# Reshaping a minibinder interface with NatA

The target is NatA, a eukaryotic N-terminal amino-acid N(alpha)-acetyltransferase.

Target sequence: MNIRCARPEDLMNMQHCNLLCLPENYQMKYYFYHGLSWPQLSYVAEDQKGEIVGYVLAKMEEDSEDNPHGHITSLAVKRSHRRLGLAQKLMDQASYAMVECFKAKYVSLHVRISNRPALHLYTNTLKFEISEIEPKYYADGEDAYAMKRDLSSFAAQVSEVKVPSPDKIPCISKLEIVD

Starting binder sequence: DEEKFKQLEEMYDFLDERGEELLNNPRFLKRYLGSNGLSEDELKKLVYYWMWEAFKAFVKYLFQ

In silico complex, binder last:
């Protein structure tokens, strides 16, 4: 099992994983929007055969320069690969990258109030806190919990521990030009 | 296959427009990527890389 930064060729398989796992489905252009705008923030889990079995799709919000924060647009792990800690690993990688690359102070997400397994993961494992209830947030009229995770522990980790260094942007090494 | 070529054209136009938006607003994009140590040139290379690789992946998806 390998967790790595998403590449452009992964976006189609991330959408496929989303379609198998979640009722909130996104058009391919939205995946490309995330990849072009925040290439450092999305991660995939792949099996031994290189097949994508989970992903996180994340972005930065543009609210304030003084209080930068990220947002988890989508997180999914295929049923066959759940209970292996992949969702936590994916979320922690995205959170770490938000701090390292953008100095994020917190990360937010929305979750269906009926989604008890996700709520358990977010509150108990990932230490998100409910910040408010947004009525009729989902297309079918279901309310969402808006949740936030403080990232101060990752900020300490970034300053304390050398990040294992893939290239800051995985694609830049392909573009080395001799002067 | 007229439907596939239409989808290809729409994706190309989307990627071109989004890439141009990013490259024509270097202050905005630099604010979000510059905090991680990227130069403007490195950011431009990343945008071109993502656009090209994404387009190639989409062609493969539509025709395979």
């Amino acid at each position: 099992m390998n967790i790595r930064c998403a590449r452009p060729e992964d976006l189609m398989n991330m959408q496929h994983c989303n379609l198998l796992c979640l009722p909130e489905n996104y058009q391919m252009k939205y995946y490309f929007y995330h990849g072009l705008s925040w290439p450092q923030l999305s991660y995939v889990a792949e099996d031994q055969k290189g097949e994508i079995v989970g992903y996180v799709l994340a972005k930065m919000e543009e609210d304030s320069e003084d209080n930068p924060h990220g947002h988890i647009t989508s997180l999914a792990v295929k049923r066959s690969h759940r209970r292996l800690g992949l969702a936590q690993k994916l979320m922690d990688q995205a959170s770490y990258a938000m701090v390292e690359c953008f100095k994020a102070k917190y990360v937010s997400l929305h979750v269906r109030i009926s989604n008890r397994p996700a709520l358990h993961l977010y509150t108990n494992t990932l230490k998100f806190e409910i910040s408010e209830i947004e009525p009729k947030y989902y297309a079918d009229g279901e309310d969402a919990y808006a949740m936030k995770r403080d990232l101060s522990s990752f900020a300490a980790q970034v300053s304390e521990v050398k990040v294992p260094s893939p290239d800051k942007i995985p694609c830049i090494s392909k573009l080395e030009i001799v002067d | 296959d007229e439907e596939k070529f239409k989808q290809l054209e729409e994706m190309y136009d989307f990627l071109d427009e989004r890439g141009e938006e990013l490259l024509n607003n270097p202050r905005f994009l630099k604010r979000y990527l510059g905090s991680n140590g990227l130069s403007e040139d490195e950011l431009k290379k990343l945008v071109y890389y993502w656009m090209w690789e994404a387009f190639k992946a989409f062609v493969k998806y539509l025709f395979q």

All structures here are predicted, and every shift in binding is a computer model's assessment of those structures, not a measurement.

## Binder helix 3 and the target's N-terminal end

The first step changes E to K at position 53, and it is predicted to destabilize the complex. In the binder's third helix, E53 rests against target P8, close to the like-charged target E9. Lysine could in principle turn that repulsion into attraction, but the variant cannot be placed reliably on the target, so its contacts offer no explanation. The starting design remains the running best.

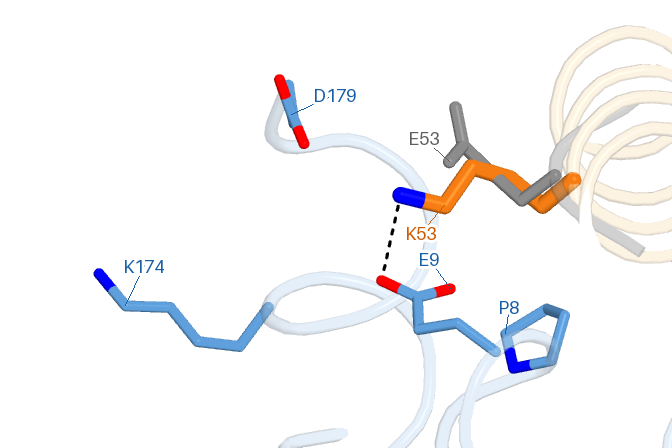
E to K at position 53 near target P8, E9, K174 and D179, with the old side chain in gray, the new one in orange and target residues in blue. Only one of the repeated predictions is pictured each time, with dashes for its possible hydrogen bonds; a bond that most other predictions lack is treated as absent in the text.

Changing W to Y at position 50 brings a predicted gain and a new running best. The tryptophan lies against target R7, P8, L11, G35 and P39. Tyrosine gives up R7, keeps the others and adds target L36 and L175, which suggests that the smaller ring fits this largely nonpolar surface better. Elsewhere, binder Y49 leaves target P8, while binder R27 forms a salt bridge with target E65.

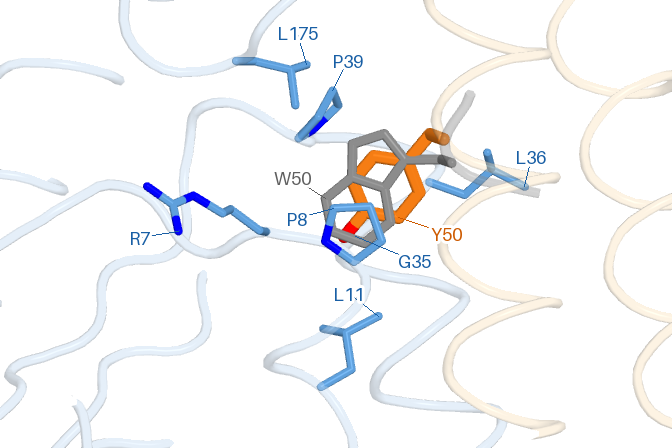
W to Y at position 50, among target R7, P8, L11, G35, L36, P39 and L175.

With E to A at position 42, predicted stability stays about the same. Binder E42 only grazes target I177, and alanine has no lasting partner, so there is probably little to lose at this end of helix 3. The running best keeps its glutamate.

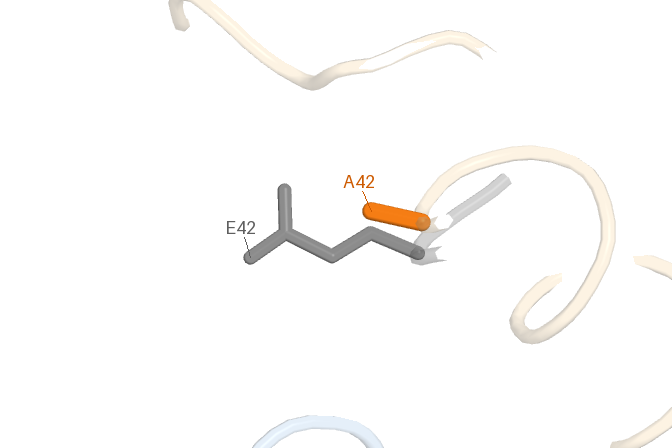
E to A at position 42, with no target residue near enough to show.

## Binder helix 2, from target F102 to the acidic loop

The next step, Y to A at position 32, gives a predicted loss. In the running best, this helix 2 tyrosine hydrogen-bonds to target Q40 and leans on both Q40 and F102. Alanine holds neither, and binder N36 also slips off target I169. A methyl group is probably too short to reach this patch, and Y32 stays.

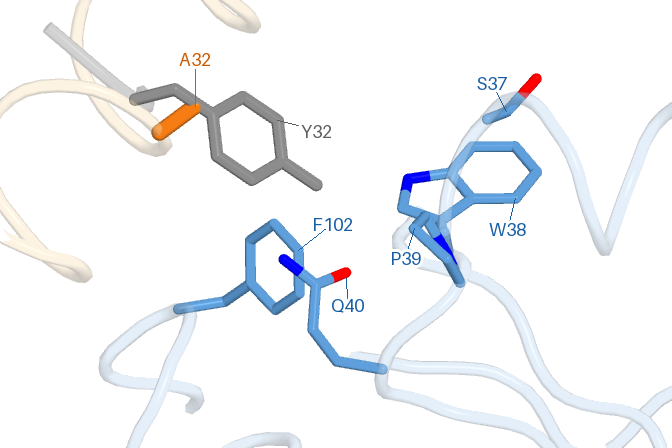
Y to A at position 32, facing target P39, Q40 and F102.

Going from R to I at position 27 is predicted to stabilize the complex, and the change carries forward. The arginine looks well matched to the target's acidic loop, with a salt bridge to E65 and a hydrogen bond to the backbone of E62. Isoleucine merely brushes E62, so its own contacts do not explain the gain. The benefit may lie nearby, as binder K30 settles against target E65 and binder N36 moves from target I169 to C101. Exposed salt bridges also tend to be worth less than they look, because water competes for both charges.

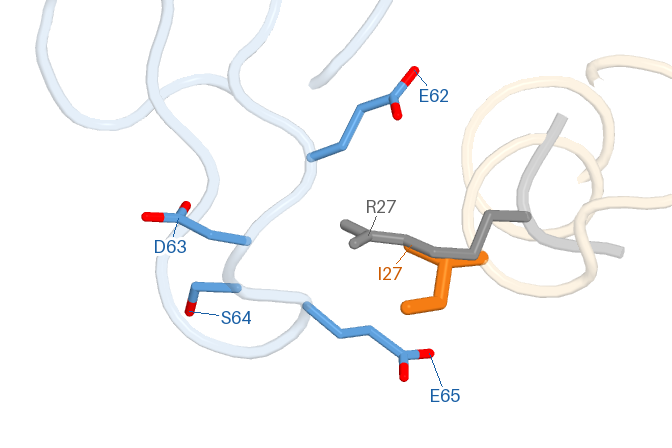
R to I at position 27, beside target E62, D63, S64 and E65.

Three changes then arrive together: S to I at position 35, M to A at position 51 and F to Y at position 58. The result is a predicted gain, and all three enter the running best. On helix 2, I35 keeps serine's contacts with target C101 and F102 and extends to K103, offering more nonpolar surface. On helix 3, A51 retains only a trace of methionine's contact with target L36, while Y58 stays on target F32 and adds M28. Broader packing at positions 35 and 58 may outweigh what is given up at 51, but no single change can take the credit.

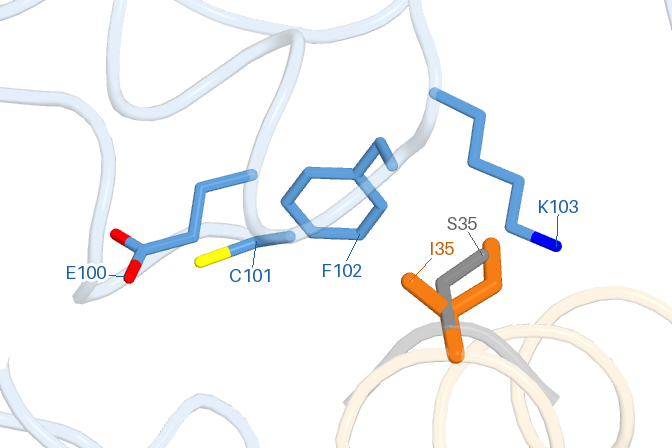
S to I at position 35, next to target E100, C101, F102 and K103.

## Along the face of binder helix 3

A change from L to I at position 46 makes no real difference to predicted binding. Either side chain sits against target I169 and I172, so this hydrophobic contact seems indifferent to where the chain branches. The running best retains L46.

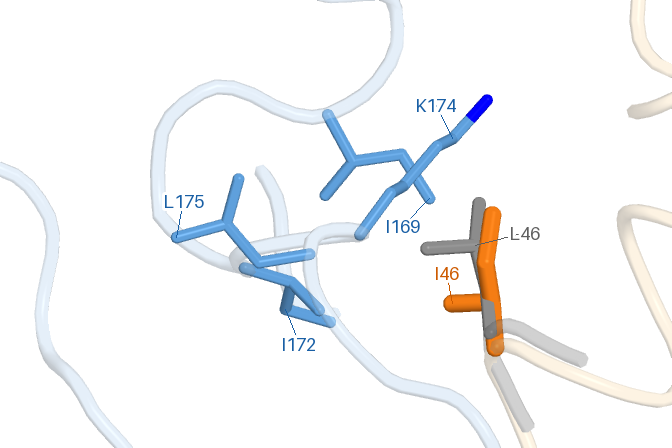
L to I at position 46, with target I169, I172, K174 and L175.

Further along the helix, A to I at position 57 is predicted to destabilize the complex and is dropped. Alanine touches target E9, and isoleucine reaches target P8 and F32 as well. Other packing suffers, however: binder M11 loses target M28, binder L15 loses target F32 and binder Y49 loses target L175. The added bulk may prop the two proteins apart.

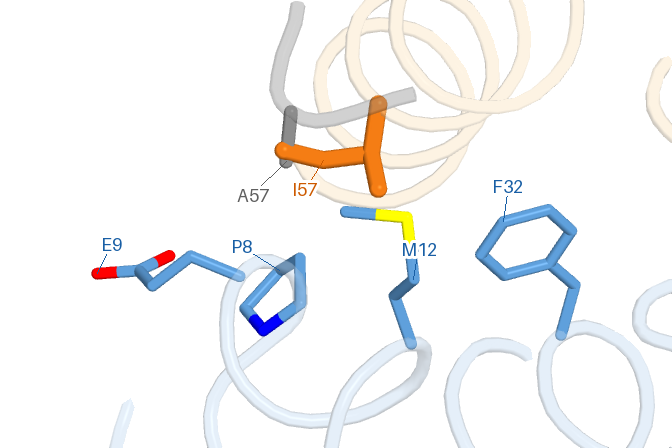
A to I at position 57, near target P8, E9, M12 and F32.

For A to L at position 57, the outcome is a predicted loss. Leucine adds target P8 to the existing E9 contact, but binder M11 and L15 lose the same partners as before, and binder Y50 comes off target L11. Leucine is more comfortable in a helix than isoleucine, so size is a likelier shared problem than branching. Alanine stays.

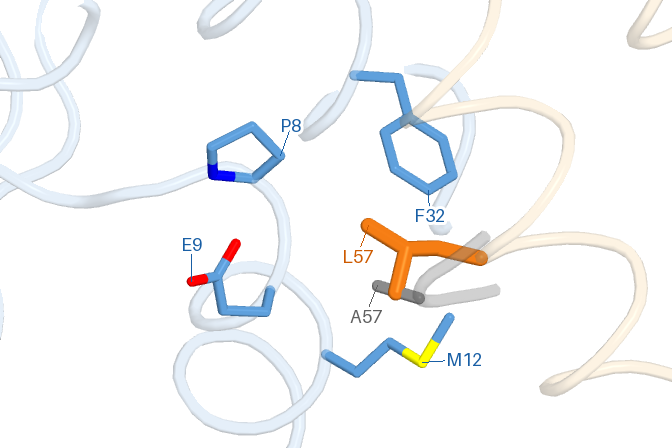
A to L at position 57, shown with target P8, E9, M12 and F32.

Changing Y to W at position 50 restores the starting residue and is predicted to destabilize the complex. The larger ring picks up target A6 and R7 but lets go of L11 and I172, and binder E53 again sits close to the negative charge of target E9. Tyrosine, which is kept, has now come out ahead in two backgrounds. In both it reaches a hydrophobic residue near the target's C-terminal end that tryptophan misses, which may be part of its advantage.

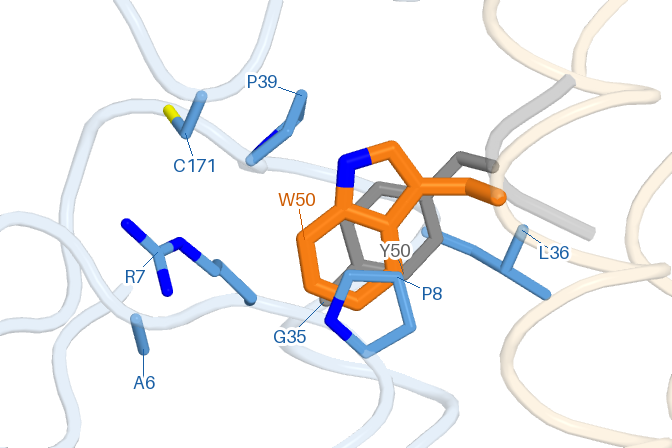
Y to W at position 50, among target A6, R7, P8, G35, L36 and P39.

## Around target L36

The following step combines L to E at position 22, Y to N at position 32 and Y to V at position 50, for a large predicted loss. In the running best, binder L22 covers target L36 and S37, binder Y32 holds target Q40 and F102, and binder Y50 occupies the surface around target P39. The variant has no dependable modelled placement, so its new contacts are unknown. Removing hydrophobic surface from all three helices at once is a plausible cause, though the blame cannot be divided. None of the changes is kept.

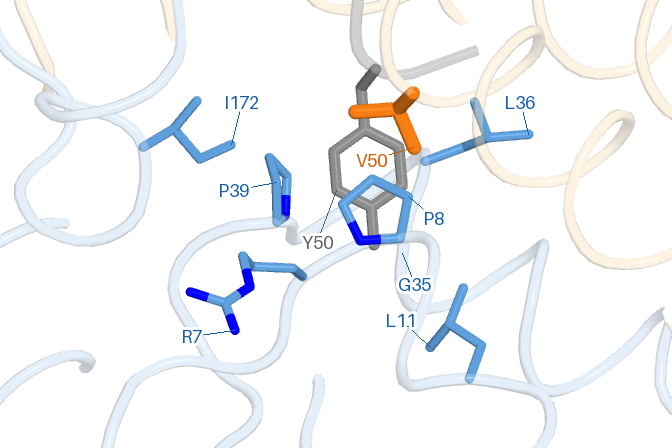
Y to V at position 50, with target P8, L11, G35, L36, P39 and I172.

On its own, L to K at position 22 is predicted to destabilize the complex severely. This helix 1 lysine still touches target S37 and even makes a salt bridge with target E62, but leucine's packing against target L36 is gone. Binder R18 also loses its contact with L36 and its hydrogen bond to S37. A new charge pair apparently cannot replace nonpolar cover here, and the running best keeps L22.

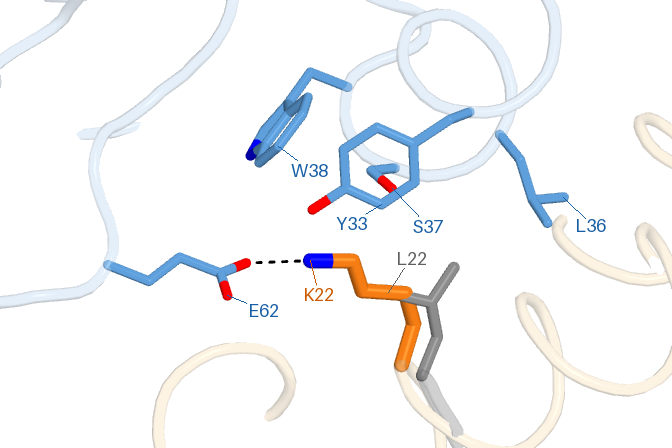
L to K at position 22, near target Y33, L36, S37, W38 and E62.

Changing A to L at position 54 yields a predicted gain and becomes the running best. From helix 3, alanine scarcely reaches target P8 and F32, whereas leucine nestles against P8, F32, G35 and L36. It probably fills hydrophobic space that alanine leaves empty. The binder also shifts, bringing its L15 onto target L36, its R31 onto target P68 and its A57 onto target P8. Some packing is lost in exchange, including binder M11 on target M28 and binder Y49 on target I172.

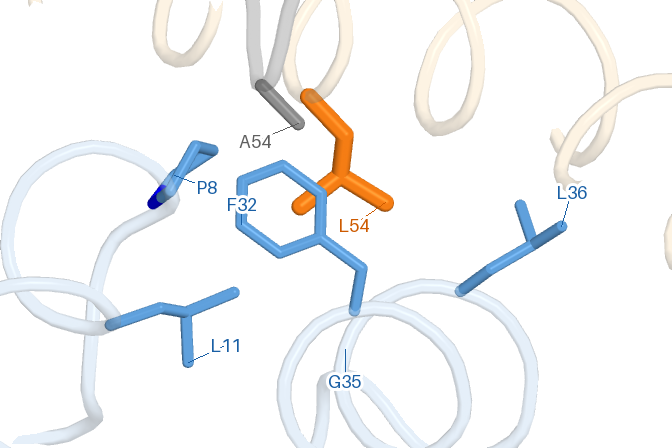
A to L at position 54, among target P8, L11, F32, G35 and L36.

## The rim by the target's C-terminal stretch

In this new background, L to I at position 46 leaves predicted stability essentially unchanged. Binder L46 now has no consistent partner, and isoleucine makes contact with target I172. That contact seems to be worth little, and the change is not carried forward.

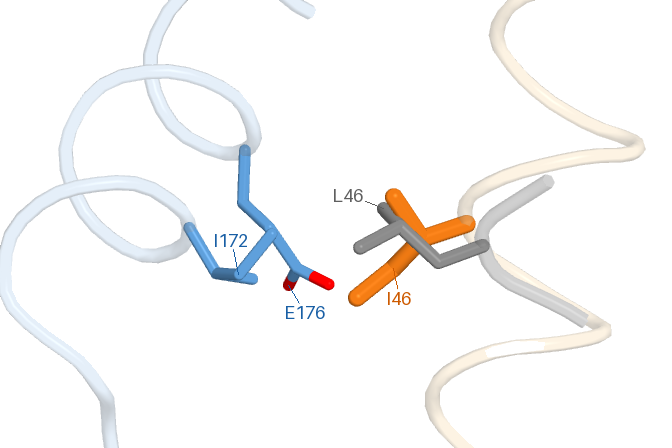
L to I at position 46, beside target I172 and E176.

Together, Y to Q at position 32, L to I at position 46 and V to I at position 47 give neither a predicted gain nor a loss. Binder Q32 lacks tyrosine's hydrogen bond to target Q40 and only skims F102. Binder I46 meets target I172, and position 47 stays at the fringe of target L36. As the binder shifts, its M11 and Y58 regain target M28 while its I35 leaves target C101. These effects may cancel, suggesting that Y32 is replaceable in some settings. The running best stands.

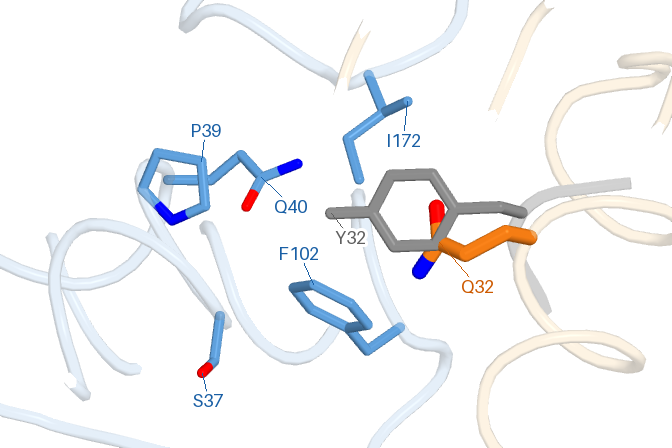
Y to Q at position 32, facing target P39, Q40 and F102.

The change from Y to E at position 49 is predicted to be about neutral and is not kept. Tyrosine has no stable target contact by now, and glutamate only grazes target L175. Binder Y50 gains target P8 as binder L54 loses target G35. Tolerance of such different chemistry suggests that position 49 lies outside the core of the interface.

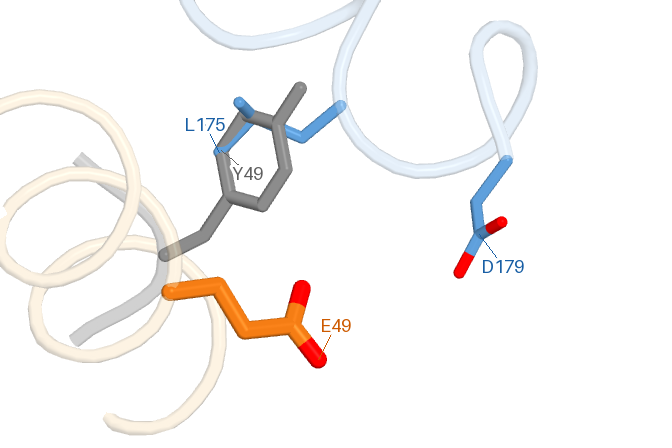
Y to E at position 49, near target L175 and D179.

Combining L to I at position 46, Y to E at position 49 and A to L at position 57 is predicted to destabilize the complex. Binder I46 reaches target I172 and I177, binder E49 finds no lasting partner, and binder L57 adds target E9 to alanine's contact with P8. The binder moves, so that target L36 gains binder Y50 and A51 but loses L15. On helix 2, R31 loses its hydrogen bond to target S64, and I35 comes off target F102. Since the first two changes are each neutral alone and L57 gives a loss in an earlier background, bulk at position 57 is the likeliest cause. All three are left out.

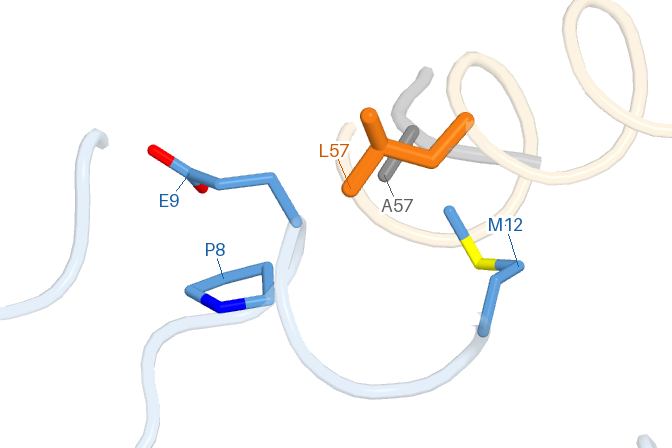
A to L at position 57, next to target P8, E9 and M12.

## The whole interface

The best design overall is the one made by A to L at position 54. It differs from the start by I27, I35, Y50, A51, L54 and Y58, and it shows a large predicted gain with a confidently modelled interface.

Final binder sequence: DEEKFKQLEEMYDFLDERGEELLNNPIFLKRYLGINGLSEDELKKLVYYYAWELFKAYVKYLFQ

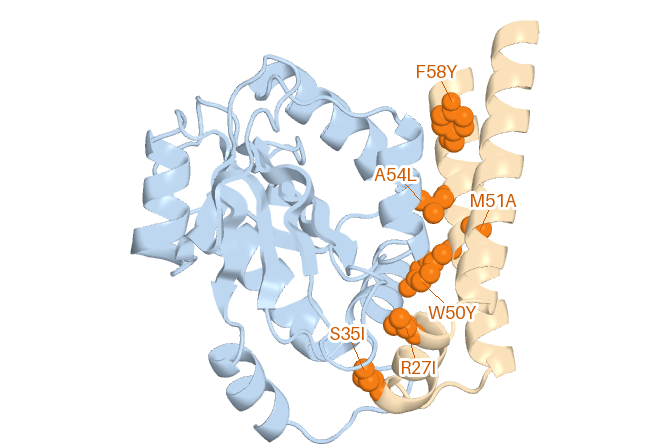
The final complex, with the target in pale blue, the binder in pale orange and side chains that differ from the start as orange spheres.

The predictions favor a binder that covers the target's hydrophobic surface around F32, Y33 and L36. Helix 1 does this with the nonpolar M11, F14, L15 and L22, while its R18 adds a hydrogen bond to target S37 and a salt bridge to target E62. On helix 3, size needs to match the site: leucine at 54 between target P8, F32 and L36, tyrosine over tryptophan at 50 beside target P39, and a small alanine at 57. The binder's aromatic Y58 and Y61 extend this face over target F32 and M12.

On helix 2, the favored design places Y32 and I35 against target F102, although I35 is only tested alongside other changes. Isoleucine is preferred to arginine at 27, leaving binder K30 and R31 to make the polar contacts with target E65 and S64. Binder positions 42, 46 and 49 respond little to the changes tried.

The predictions argue against a charged residue at binder position 22, a bulky one at 57, alanine at 32 and lysine at 53. Above all, they favor keeping the hydrophobic packing around target F32 and L36 intact, even when a change offers a new salt bridge or extra contacts of its own.